Designing a minibinder against pyridoxamine 5'-phosphate oxidase

The target is pyridoxamine 5'-phosphate oxidase from Pseudonocardia.

Target sequence: MQTSAHHSELDRGACLMLLAGGGVGRVVFTEAAMPAVAPVVYHMDDEEVVFRTAVGSTLAAATWARVIAFQADCIDLRTHTGWTVLGVGQTHEVVDGVRLAALGRRLPAALVPVHTIALRLERLSGLRLAGRSG

Starting binder sequence: KKFEEKDYKTAKAMYKDVMQNGGLKNKNELPQGFLDVEEKYGKDPKKFNKELFKYIKEFLKENS

Folding the sequences together gives this model.
């Protein structure tokens, strides 16, 4: 029998360490009173998830000074092991020039005007996927 | 681009720097090793710190 029956809960510290390298995650928000999900390229700055939104986009509106969720994972399809992390918290725009410059060196070049959005991870939980059980 | 190792106060600080600035080809392996070290030694902070340093340094030798 092949199932992913056992998951270990990860504490906040472990979740932050798993997110540390950045990558692709998903932001979860409300659009027209319905749940919506969009992929984002993110980096970690301290304990905040940082991503960019195109100025004037629906995503920019949905993530502007709002409470949203963020999800990232890494799962090895061969072993069914890995991790998933879910964060929830409020966003704000990064406007400090020094912080923006430091982040800009770590983020892909933007081809259009963008907002740099930071999500404070007010709640953070995760699971370690242990693969098949028994 | 070659990762430049610094003097770190803790192994967690080294881990974060490597994950963010190490130019890793496989971003899955180091996090998995972190979880394994935490599972084995997480209840002993001094040993956890020592073993995580050792793991990261060995990882960097193999991937540089």
């Amino acid at each position: 029998m092949q199932t992913s029956a056992h998951h270990s809960e990860l504490d906040r510290g472990a979740c932050l360490m798993l997110l540390a390298g950045g990558g692709v995650g998903r932001v979860v928000f409300t659009e027209a009173a319905m749940p919506a999900v969009a992929p984002v390229v993110y980096h970690m700055d301290d304990e905040e998830v940082v991503f960019r939104t195109a100025v004037g986009s629906t995503l920019a509106a949905a993530t502007w000074a709002r409470v949203i969720a963020f999800q990232a994972d890494c799962i090895d399809l061969r072993t069914h092991t890995g991790w998933t992390v879910l964060g929830v918290g409020q966003t704000h725009e990064v406007v400090d020039g020094v912080r923006l410059a430091a982040l800009g060196r770590r983020l892909p070049a933007a081809l259009v005007p963008v907002h740099t959005i930071a999500l404070r991870l007010e709640r953070l939980s995760g699971l370690r996927l242990a693969g098949r059980s028994g | 681009k070659k990762f430049e190792e610094k003097d770190y106060k803790t192994a967690k600080a080294m881990y974060k720097d490597v994950m963010q600035n190490g130019g890793l080809k496989n971003k899955n392996e180091l996090p998995q090793g972190f979880l394994d070290v935490e599972e084995k030694y997480g209840k002993d902070p001094k040993k956890f710190n020592k073993e995580l340093f050792k793991y990261i340094k060995e990882f960097l030798k193999e991937n540089s």

All structures here, and all verdicts on whether a replacement strengthens, weakens or maintains binding, come from computation rather than measurement.

What does Gln32Ser, in the binder's second helix, do to the starting design?

Result: Predicted binding is improved, and this becomes the working design. Gln32 only grazes target Gly82 and Arg128, and the shorter serine grazes Arg128 alone. Binder Lys27 also stops packing against target Gly21, so the contacts do not explain the gain.

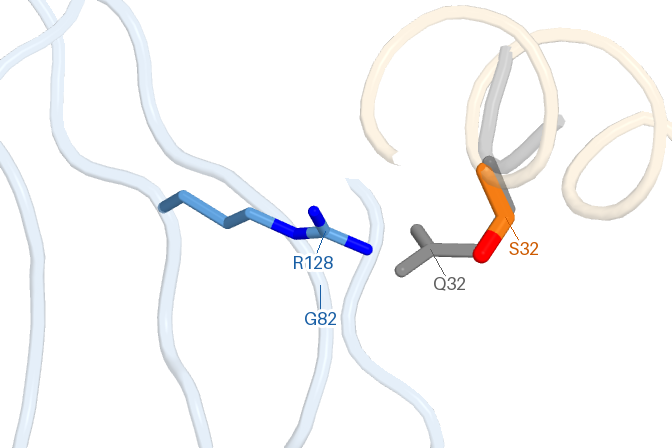
Gln32Ser is shown with the old side chain in gray, the new one in orange, and target Gly82 and Arg128 in blue. Here and below, any dashes link polar atoms that lie close in one sampled model; the text goes by what most predictions agree on, which may be fewer bonds.

How does Pro31Ser + Glu38Lys, both in the second helix, compare with the working design?

Result: It ranks higher, and both replacements are kept. Glu38 sits near the similarly negative target Asp11, whereas lysine forms a salt bridge with it and rests against target Ala14. Serine, like proline, only brushes target Leu18 and Trp83. The charge pairing looks favorable, but removing a rigid proline may also matter, and neither replacement can be credited alone.

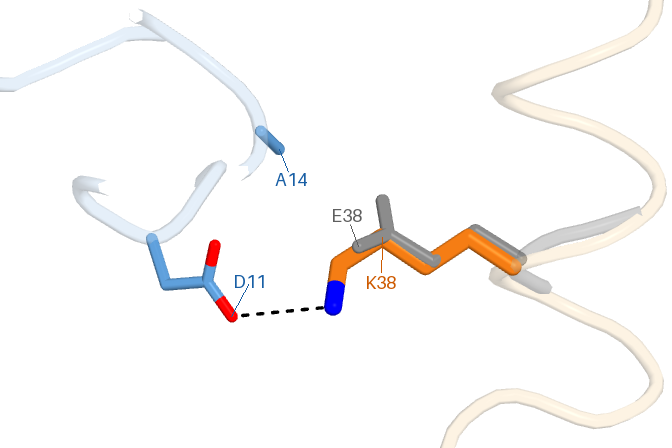
Glu38Lys is shown with target Asp11 and Ala14.

What follows from Lys27Glu + Phe34Tyr in the same helix?

Result: Predicted binding is greatly reduced, and the pair is dropped. Lys27 donates a hydrogen bond to the backbone of target Gly21, which a glutamate side chain cannot do. Tyr34 retains phenylalanine's packing against target Ala14 and Met17 but brings a polar hydroxyl to that nonpolar patch. Either could be costly, despite a new hydrogen bond from binder Ser32 to target Arg128.

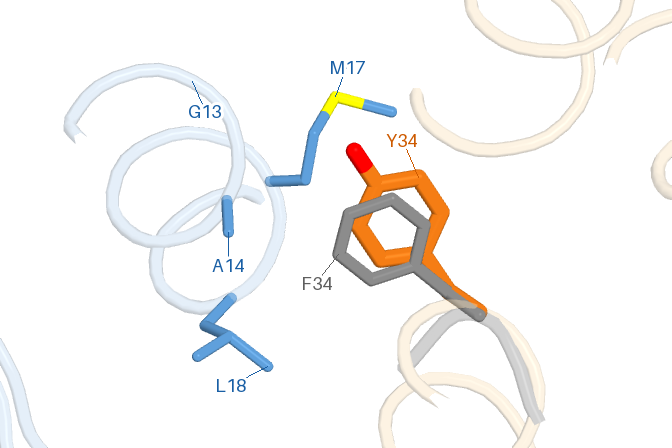
Phe34Tyr appears beside target Gly13, Ala14, Met17 and Leu18.

How does Leu35Tyr, in the second helix, fare?

Result: The design ranks far lower, so Leu35 stays. Leucine lies against target Leu18 and Arg128. Tyrosine trades Leu18 for target Leu10, and binder Glu39 loses its salt bridge to Arg128. The larger ring probably fits this spot poorly and disturbs the neighboring charge pair.

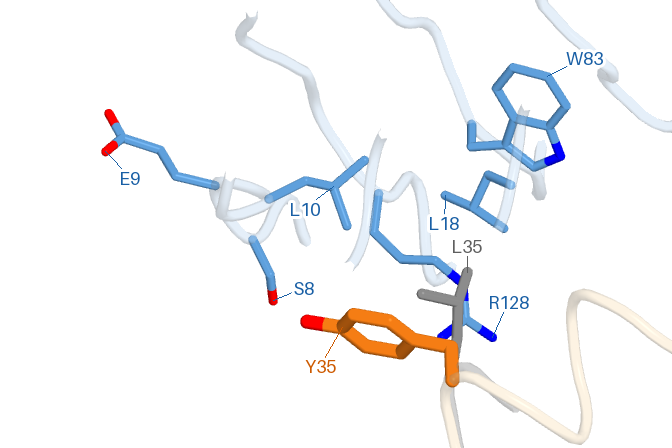
Leu35Tyr is drawn with nearby target residues, including Leu10, Leu18, Trp83 and Arg128.

What happens with Met19Ile + Phe34Tyr + Lys38Met, spanning the first and second helices?

Result: Predicted binding falls sharply, and the working design stands. In it, Met19 touches target Ala20 and Gly21, Phe34 covers target Ala14 and Met17, and Lys38 pairs with target Asp11. The variant cannot be placed reliably on the target, so its contacts are unknown and the blame cannot be divided.

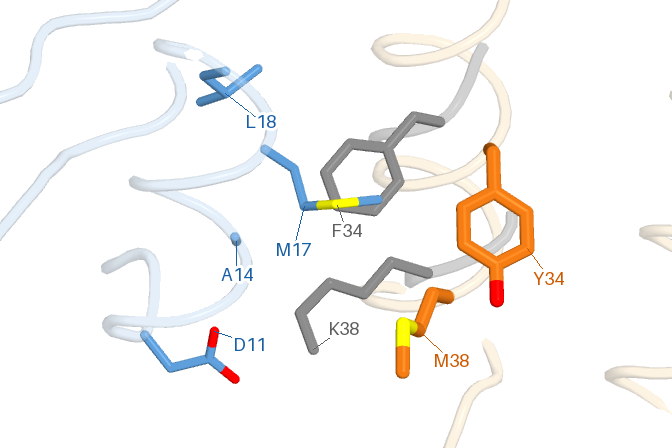
Phe34Tyr + Lys38Met is overlaid on the earlier design's pose, with target Asp11, Ala14, Met17 and Leu18.

What is the effect of Asn28Gln in the second helix?

Result: Predicted binding is essentially unchanged, and the replacement is not adopted. Both side chains lean on target Cys74. Glutamine offers the same amide on a longer stem and finds no new partner here, which may explain the tie.

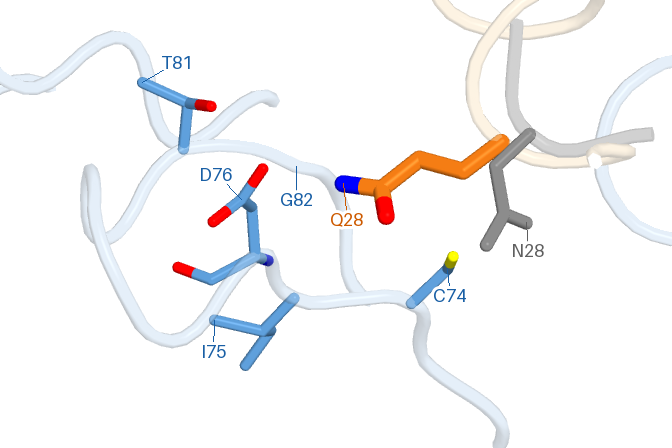
Asn28Gln is shown among target Cys74, Ile75, Asp76, Thr81 and Gly82.

Where does Phe34Tyr + Leu52Asp, in the second and third helices, rank?

Result: Far lower, and neither is kept. Phe34 normally packs against target Ala14 and Met17, with Leu52 just reaching Met17, but the variant has no dependable modelled position. A hydroxyl and a charge near this nonpolar patch may be unwelcome, and aspartate could also unsettle the binder's fold.

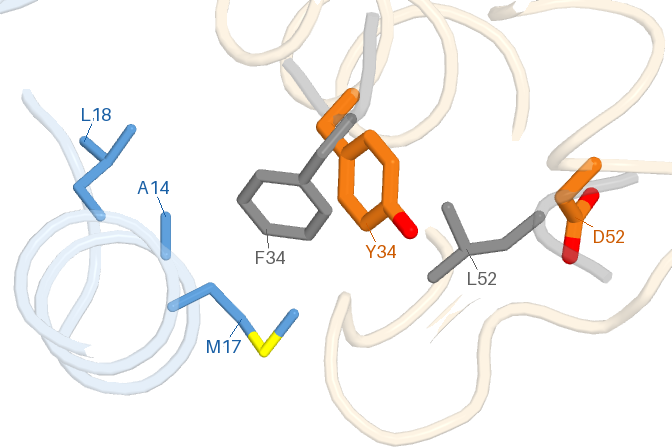
Phe34Tyr + Leu52Asp appears with target Ala14, Met17 and Leu18.

What does Ser64Gln, in the loop at the binder's end, do?

Result: The ranking is about level, and Ser64 remains. Neither residue makes lasting contact with the target, so this exchange of polar side chains probably has little to act on.

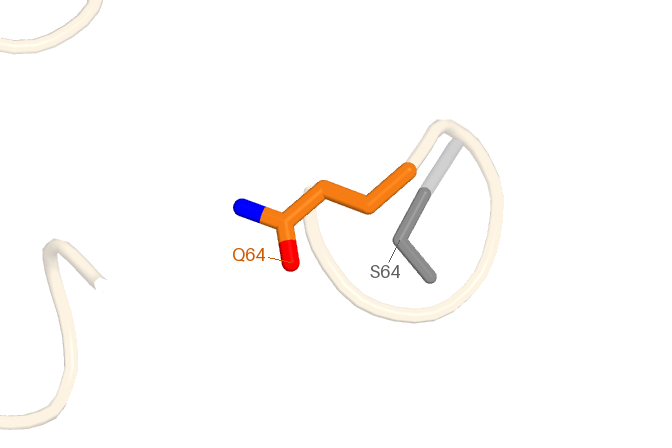
Ser64Gln is shown with no target residue near enough to draw.

How does Lys16Asn + Leu35Gly, in the first and second helices, turn out?

Result: Predicted binding is much reduced, and both are discarded. Lys16 lies along target Met17, and Leu35 against target Leu18 and Arg128; no trustworthy complex emerges once they are replaced. Asparagine is shorter and glycine has no side chain, so lost packing is plausible, as is weakening of the helices.

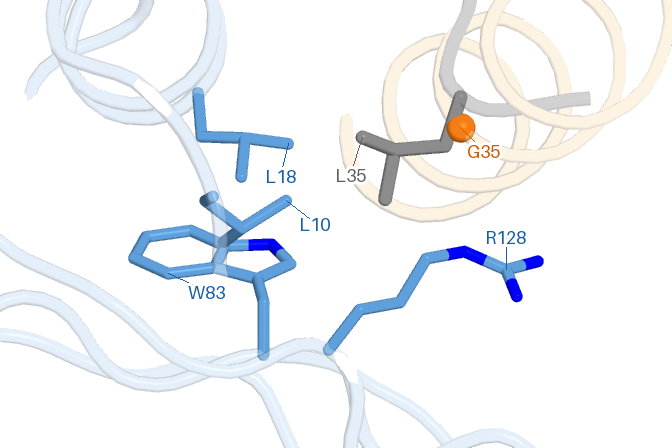
Leu35Gly is drawn with target Leu10, Leu18, Trp83 and Arg128.

What comes of Phe34Tyr + Glu39Trp in the second helix?

Result: This design ranks far lower and is set aside. Tyr34 still meets target Ala14 and Met17, but the uncharged Trp39 gives up the salt bridge to target Arg128 without finding a stable contact. Binder Met19 also loses target Ala20. The missing bridge may contribute, although its effect cannot be separated from the tyrosine's.

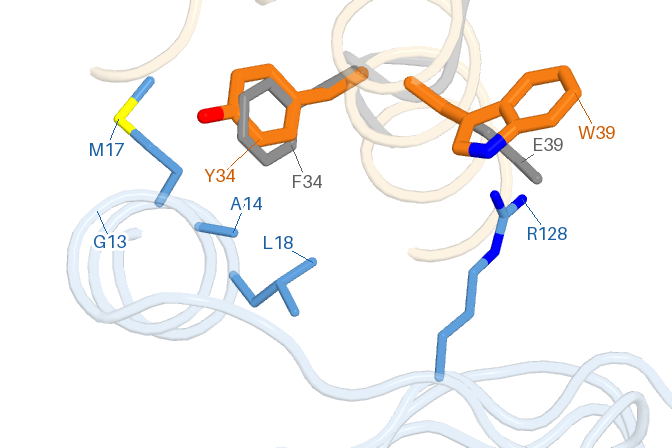
Phe34Tyr + Glu39Trp is shown with target Gly13, Ala14, Met17, Leu18 and Arg128.

What about Phe34Ile + Leu35Val + Asp36Glu, consecutive positions in the second helix?

Result: Predicted binding drops steeply, and none is carried forward. Ile34 keeps target Met17 but loses Ala14, while Val35 keeps target Leu18 but loses Arg128. Glu36 preserves aspartate's salt bridge to Arg128 and adds packing there. Elsewhere, binder Ser31 settles against Leu18, and Met17 gains binder Phe48 while losing binder Lys16. The smaller, branched residues at 34 and 35 may cover the target helix less well.

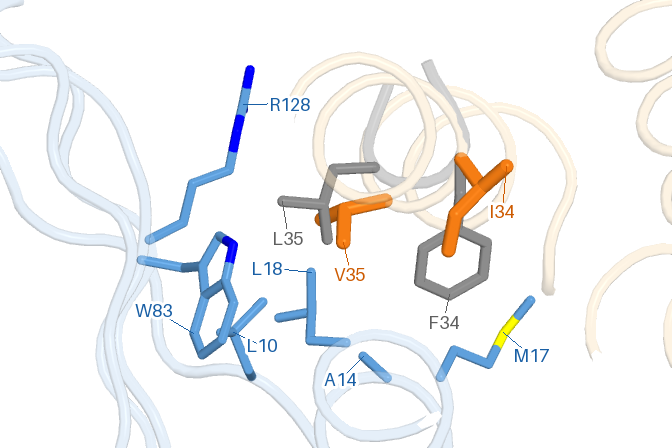
Phe34Ile + Leu35Val appears with target Leu10, Ala14, Met17, Leu18, Trp83 and Arg128.

How does Asn28Gln + Ser31Ala + Tyr55Leu, in the second and third helices, fare?

Result: It ranks higher and becomes the working design. Gln28 maintains the packing against target Cys74 and adds a hydrogen bond to target Trp83. Ala31, like serine, only skims target Leu18 and Trp83, and position 55 has no persistent target contact before or after. Since Asn28Gln alone is neutral, the gain seems to need at least one of its companions, perhaps because helix-favoring alanine helps position the glutamine.

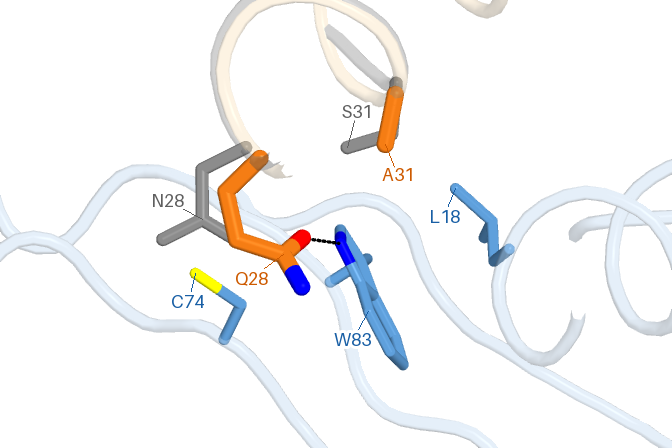
Asn28Gln + Ser31Ala is shown with target Leu18, Cys74 and Trp83.

What does Gln28Leu, in the second helix, do to this working design?

Result: Predicted binding is reduced, so Gln28 stays. Leucine touches target Cys74 and Asp76 but cannot hydrogen bond to Trp83, and binder Gln20 loses its bond to the backbone of target Ala20. These polar losses appear to outweigh new packing of binder Lys27 against target Gly21 and a hydrogen bond from binder Ser32 to target Arg128.

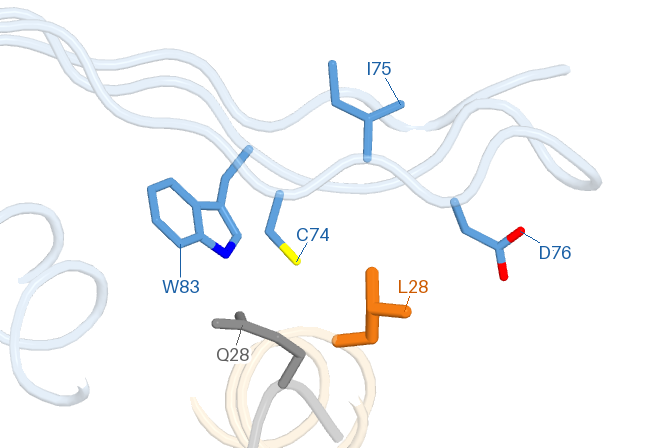
Gln28Leu is drawn beside target Cys74, Ile75, Asp76 and Trp83.

Where does Lys27Gln, one position earlier in that helix, rank?

Result: It ranks far lower, and Lys27 is retained. Lysine hydrogen bonds to the backbone of target Gly21, while with glutamine the binder's placement becomes uncertain. This lone replacement suggests that lysine's reach or positive charge matters here.

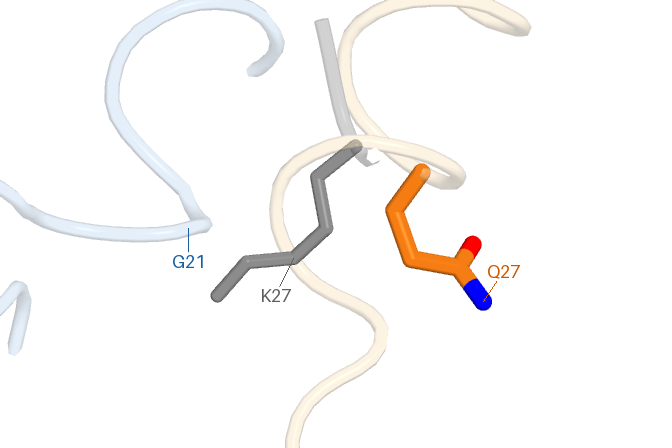
Lys27Gln is superimposed on the earlier design's pose, next to target Gly21.

What happens when Lys38Glu restores the starting residue at this second-helix position?

Result: Predicted binding is about the same, and the working design keeps Lys38. Glutamate loses the salt bridge to target Asp11 and the contact with target Ala14, again bringing like charges together. A new hydrogen bond from the backbone of binder Leu35 to target Arg128 may compensate, or the bridge may simply be worth little.

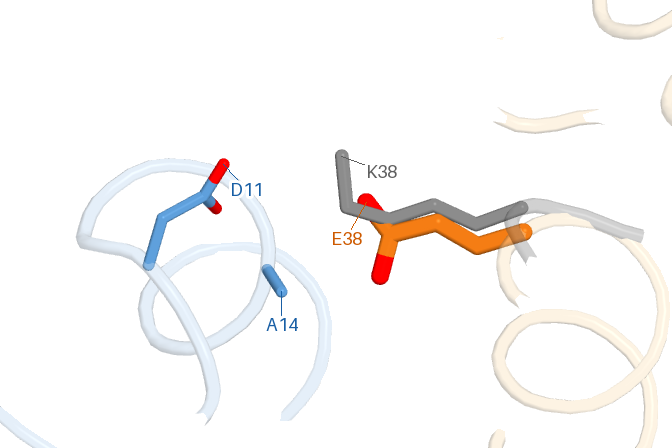
Lys38Glu is shown with target Asp11 and Ala14.

How does Lys16Arg, in the first helix, compare?

Result: The two designs rank about equally, and Lys16 stays. Both long, positive side chains rest against target Met17, probably through their similar hydrocarbon stems.

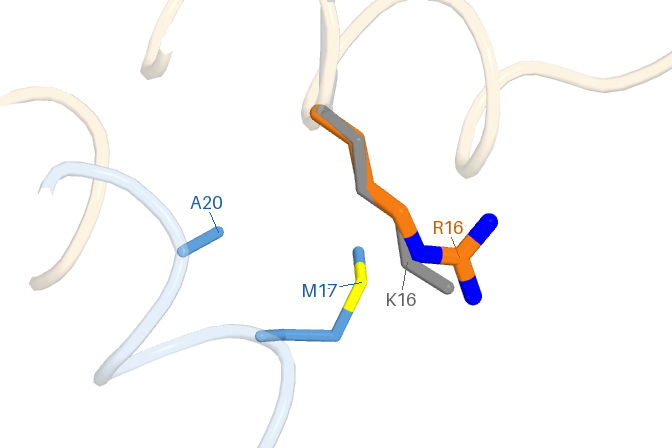
Lys16Arg appears beside target Met17 and Ala20.

What follows from Lys27Arg + Gln28Ile in the second helix?

Result: Predicted binding is greatly reduced, and the pair is not kept. Arg27 bonds to the backbone of target Gly22 as well as Gly21, while Ile28 holds target Cys74 but loses the bond to Trp83. In the first helix, Lys16 and Met19 lose their packing against target Met17 and Gly21 respectively, and Gln20 loses its bond to the backbone of target Met44. The pair may shift how the whole binder sits.

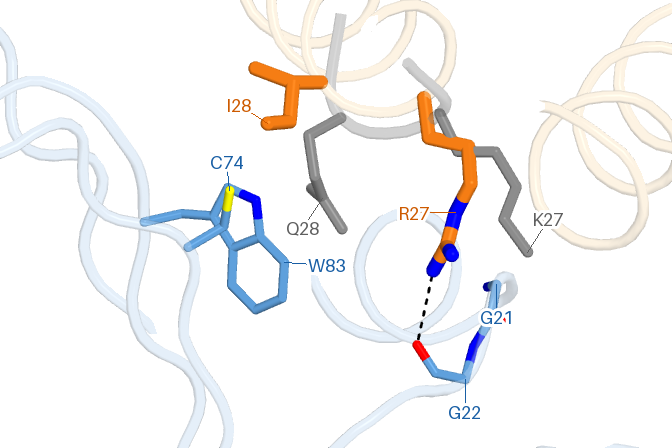
Lys27Arg + Gln28Ile is drawn with target Gly21, Gly22, Cys74 and Trp83.

What is the effect of Lys27Gln + Leu35Lys + Glu39Leu, all in the second helix?

Result: The design ranks far lower and is discarded. No reliable arrangement on the target is found. The replaced residues supply the bond to target Gly21, the packing against target Leu18 and a salt bridge to target Arg128. Lys27Gln is very damaging by itself, so the cost of the others is unclear.

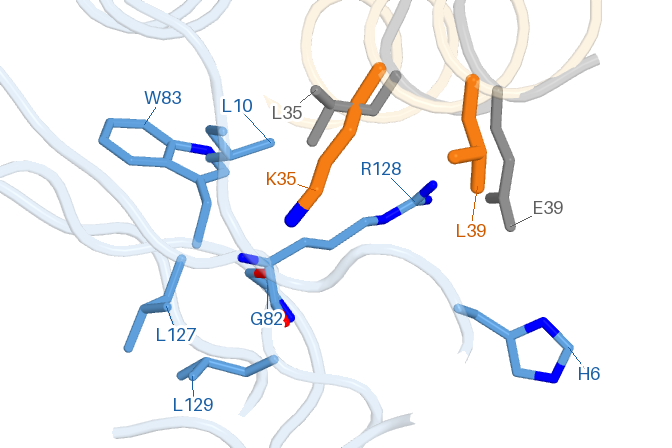
Leu35Lys + Glu39Leu is overlaid on the earlier design's pose, with target residues including Leu10, Trp83 and Arg128.

The best design overall is the one produced by Asn28Gln + Ser31Ala + Tyr55Leu. Relative to the start it carries Asn28Gln + Pro31Ala + Gln32Ser + Glu38Lys + Tyr55Leu and ranks far higher, and its interface is predicted with confidence.

Final binder sequence: KKFEEKDYKTAKAMYKDVMQNGGLKNKQELASGFLDVKEKYGKDPKKFNKELFKLIKEFLKENS

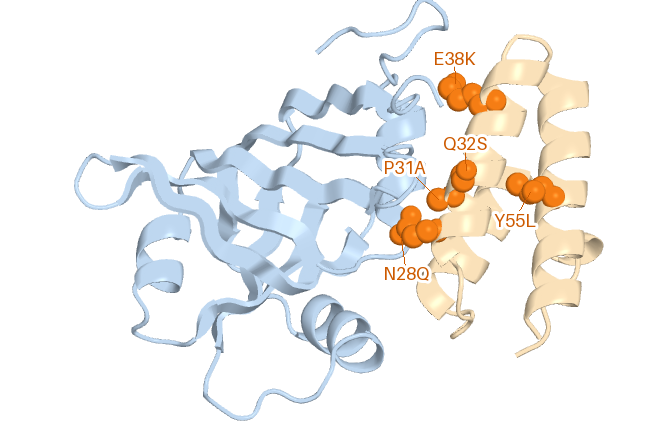
The final complex shows the target in pale blue, the binder in pale orange, and side chains that differ from the start as orange spheres.

The predictions favor a binder that covers the target's nonpolar helical patch and surrounds it with polar contacts. Binder Lys12, Tyr15, Lys16 and Phe34 gather around target Met17, Met19 meets target Ala20 and Gly21, and Leu35 lies between target Leu18 and Arg128. Around this patch, binder Gln20 and Lys27 bond to the target backbone, and the acidic Asp36 and Glu39 pair with target Arg128.

The favored binder residues are lysine at 27, a hydrogen-bonding glutamine at 28, serine over glutamine at 32 and leucine at 35. Position 16 also accepts arginine, 38 either lysine or glutamate, and 64 glutamine. The predictions argue against glutamine at 27, leucine at 28 and tyrosine at 35. They also support keeping Phe34 and Glu39, since every design replacing either ranks far lower, though always with other replacements alongside.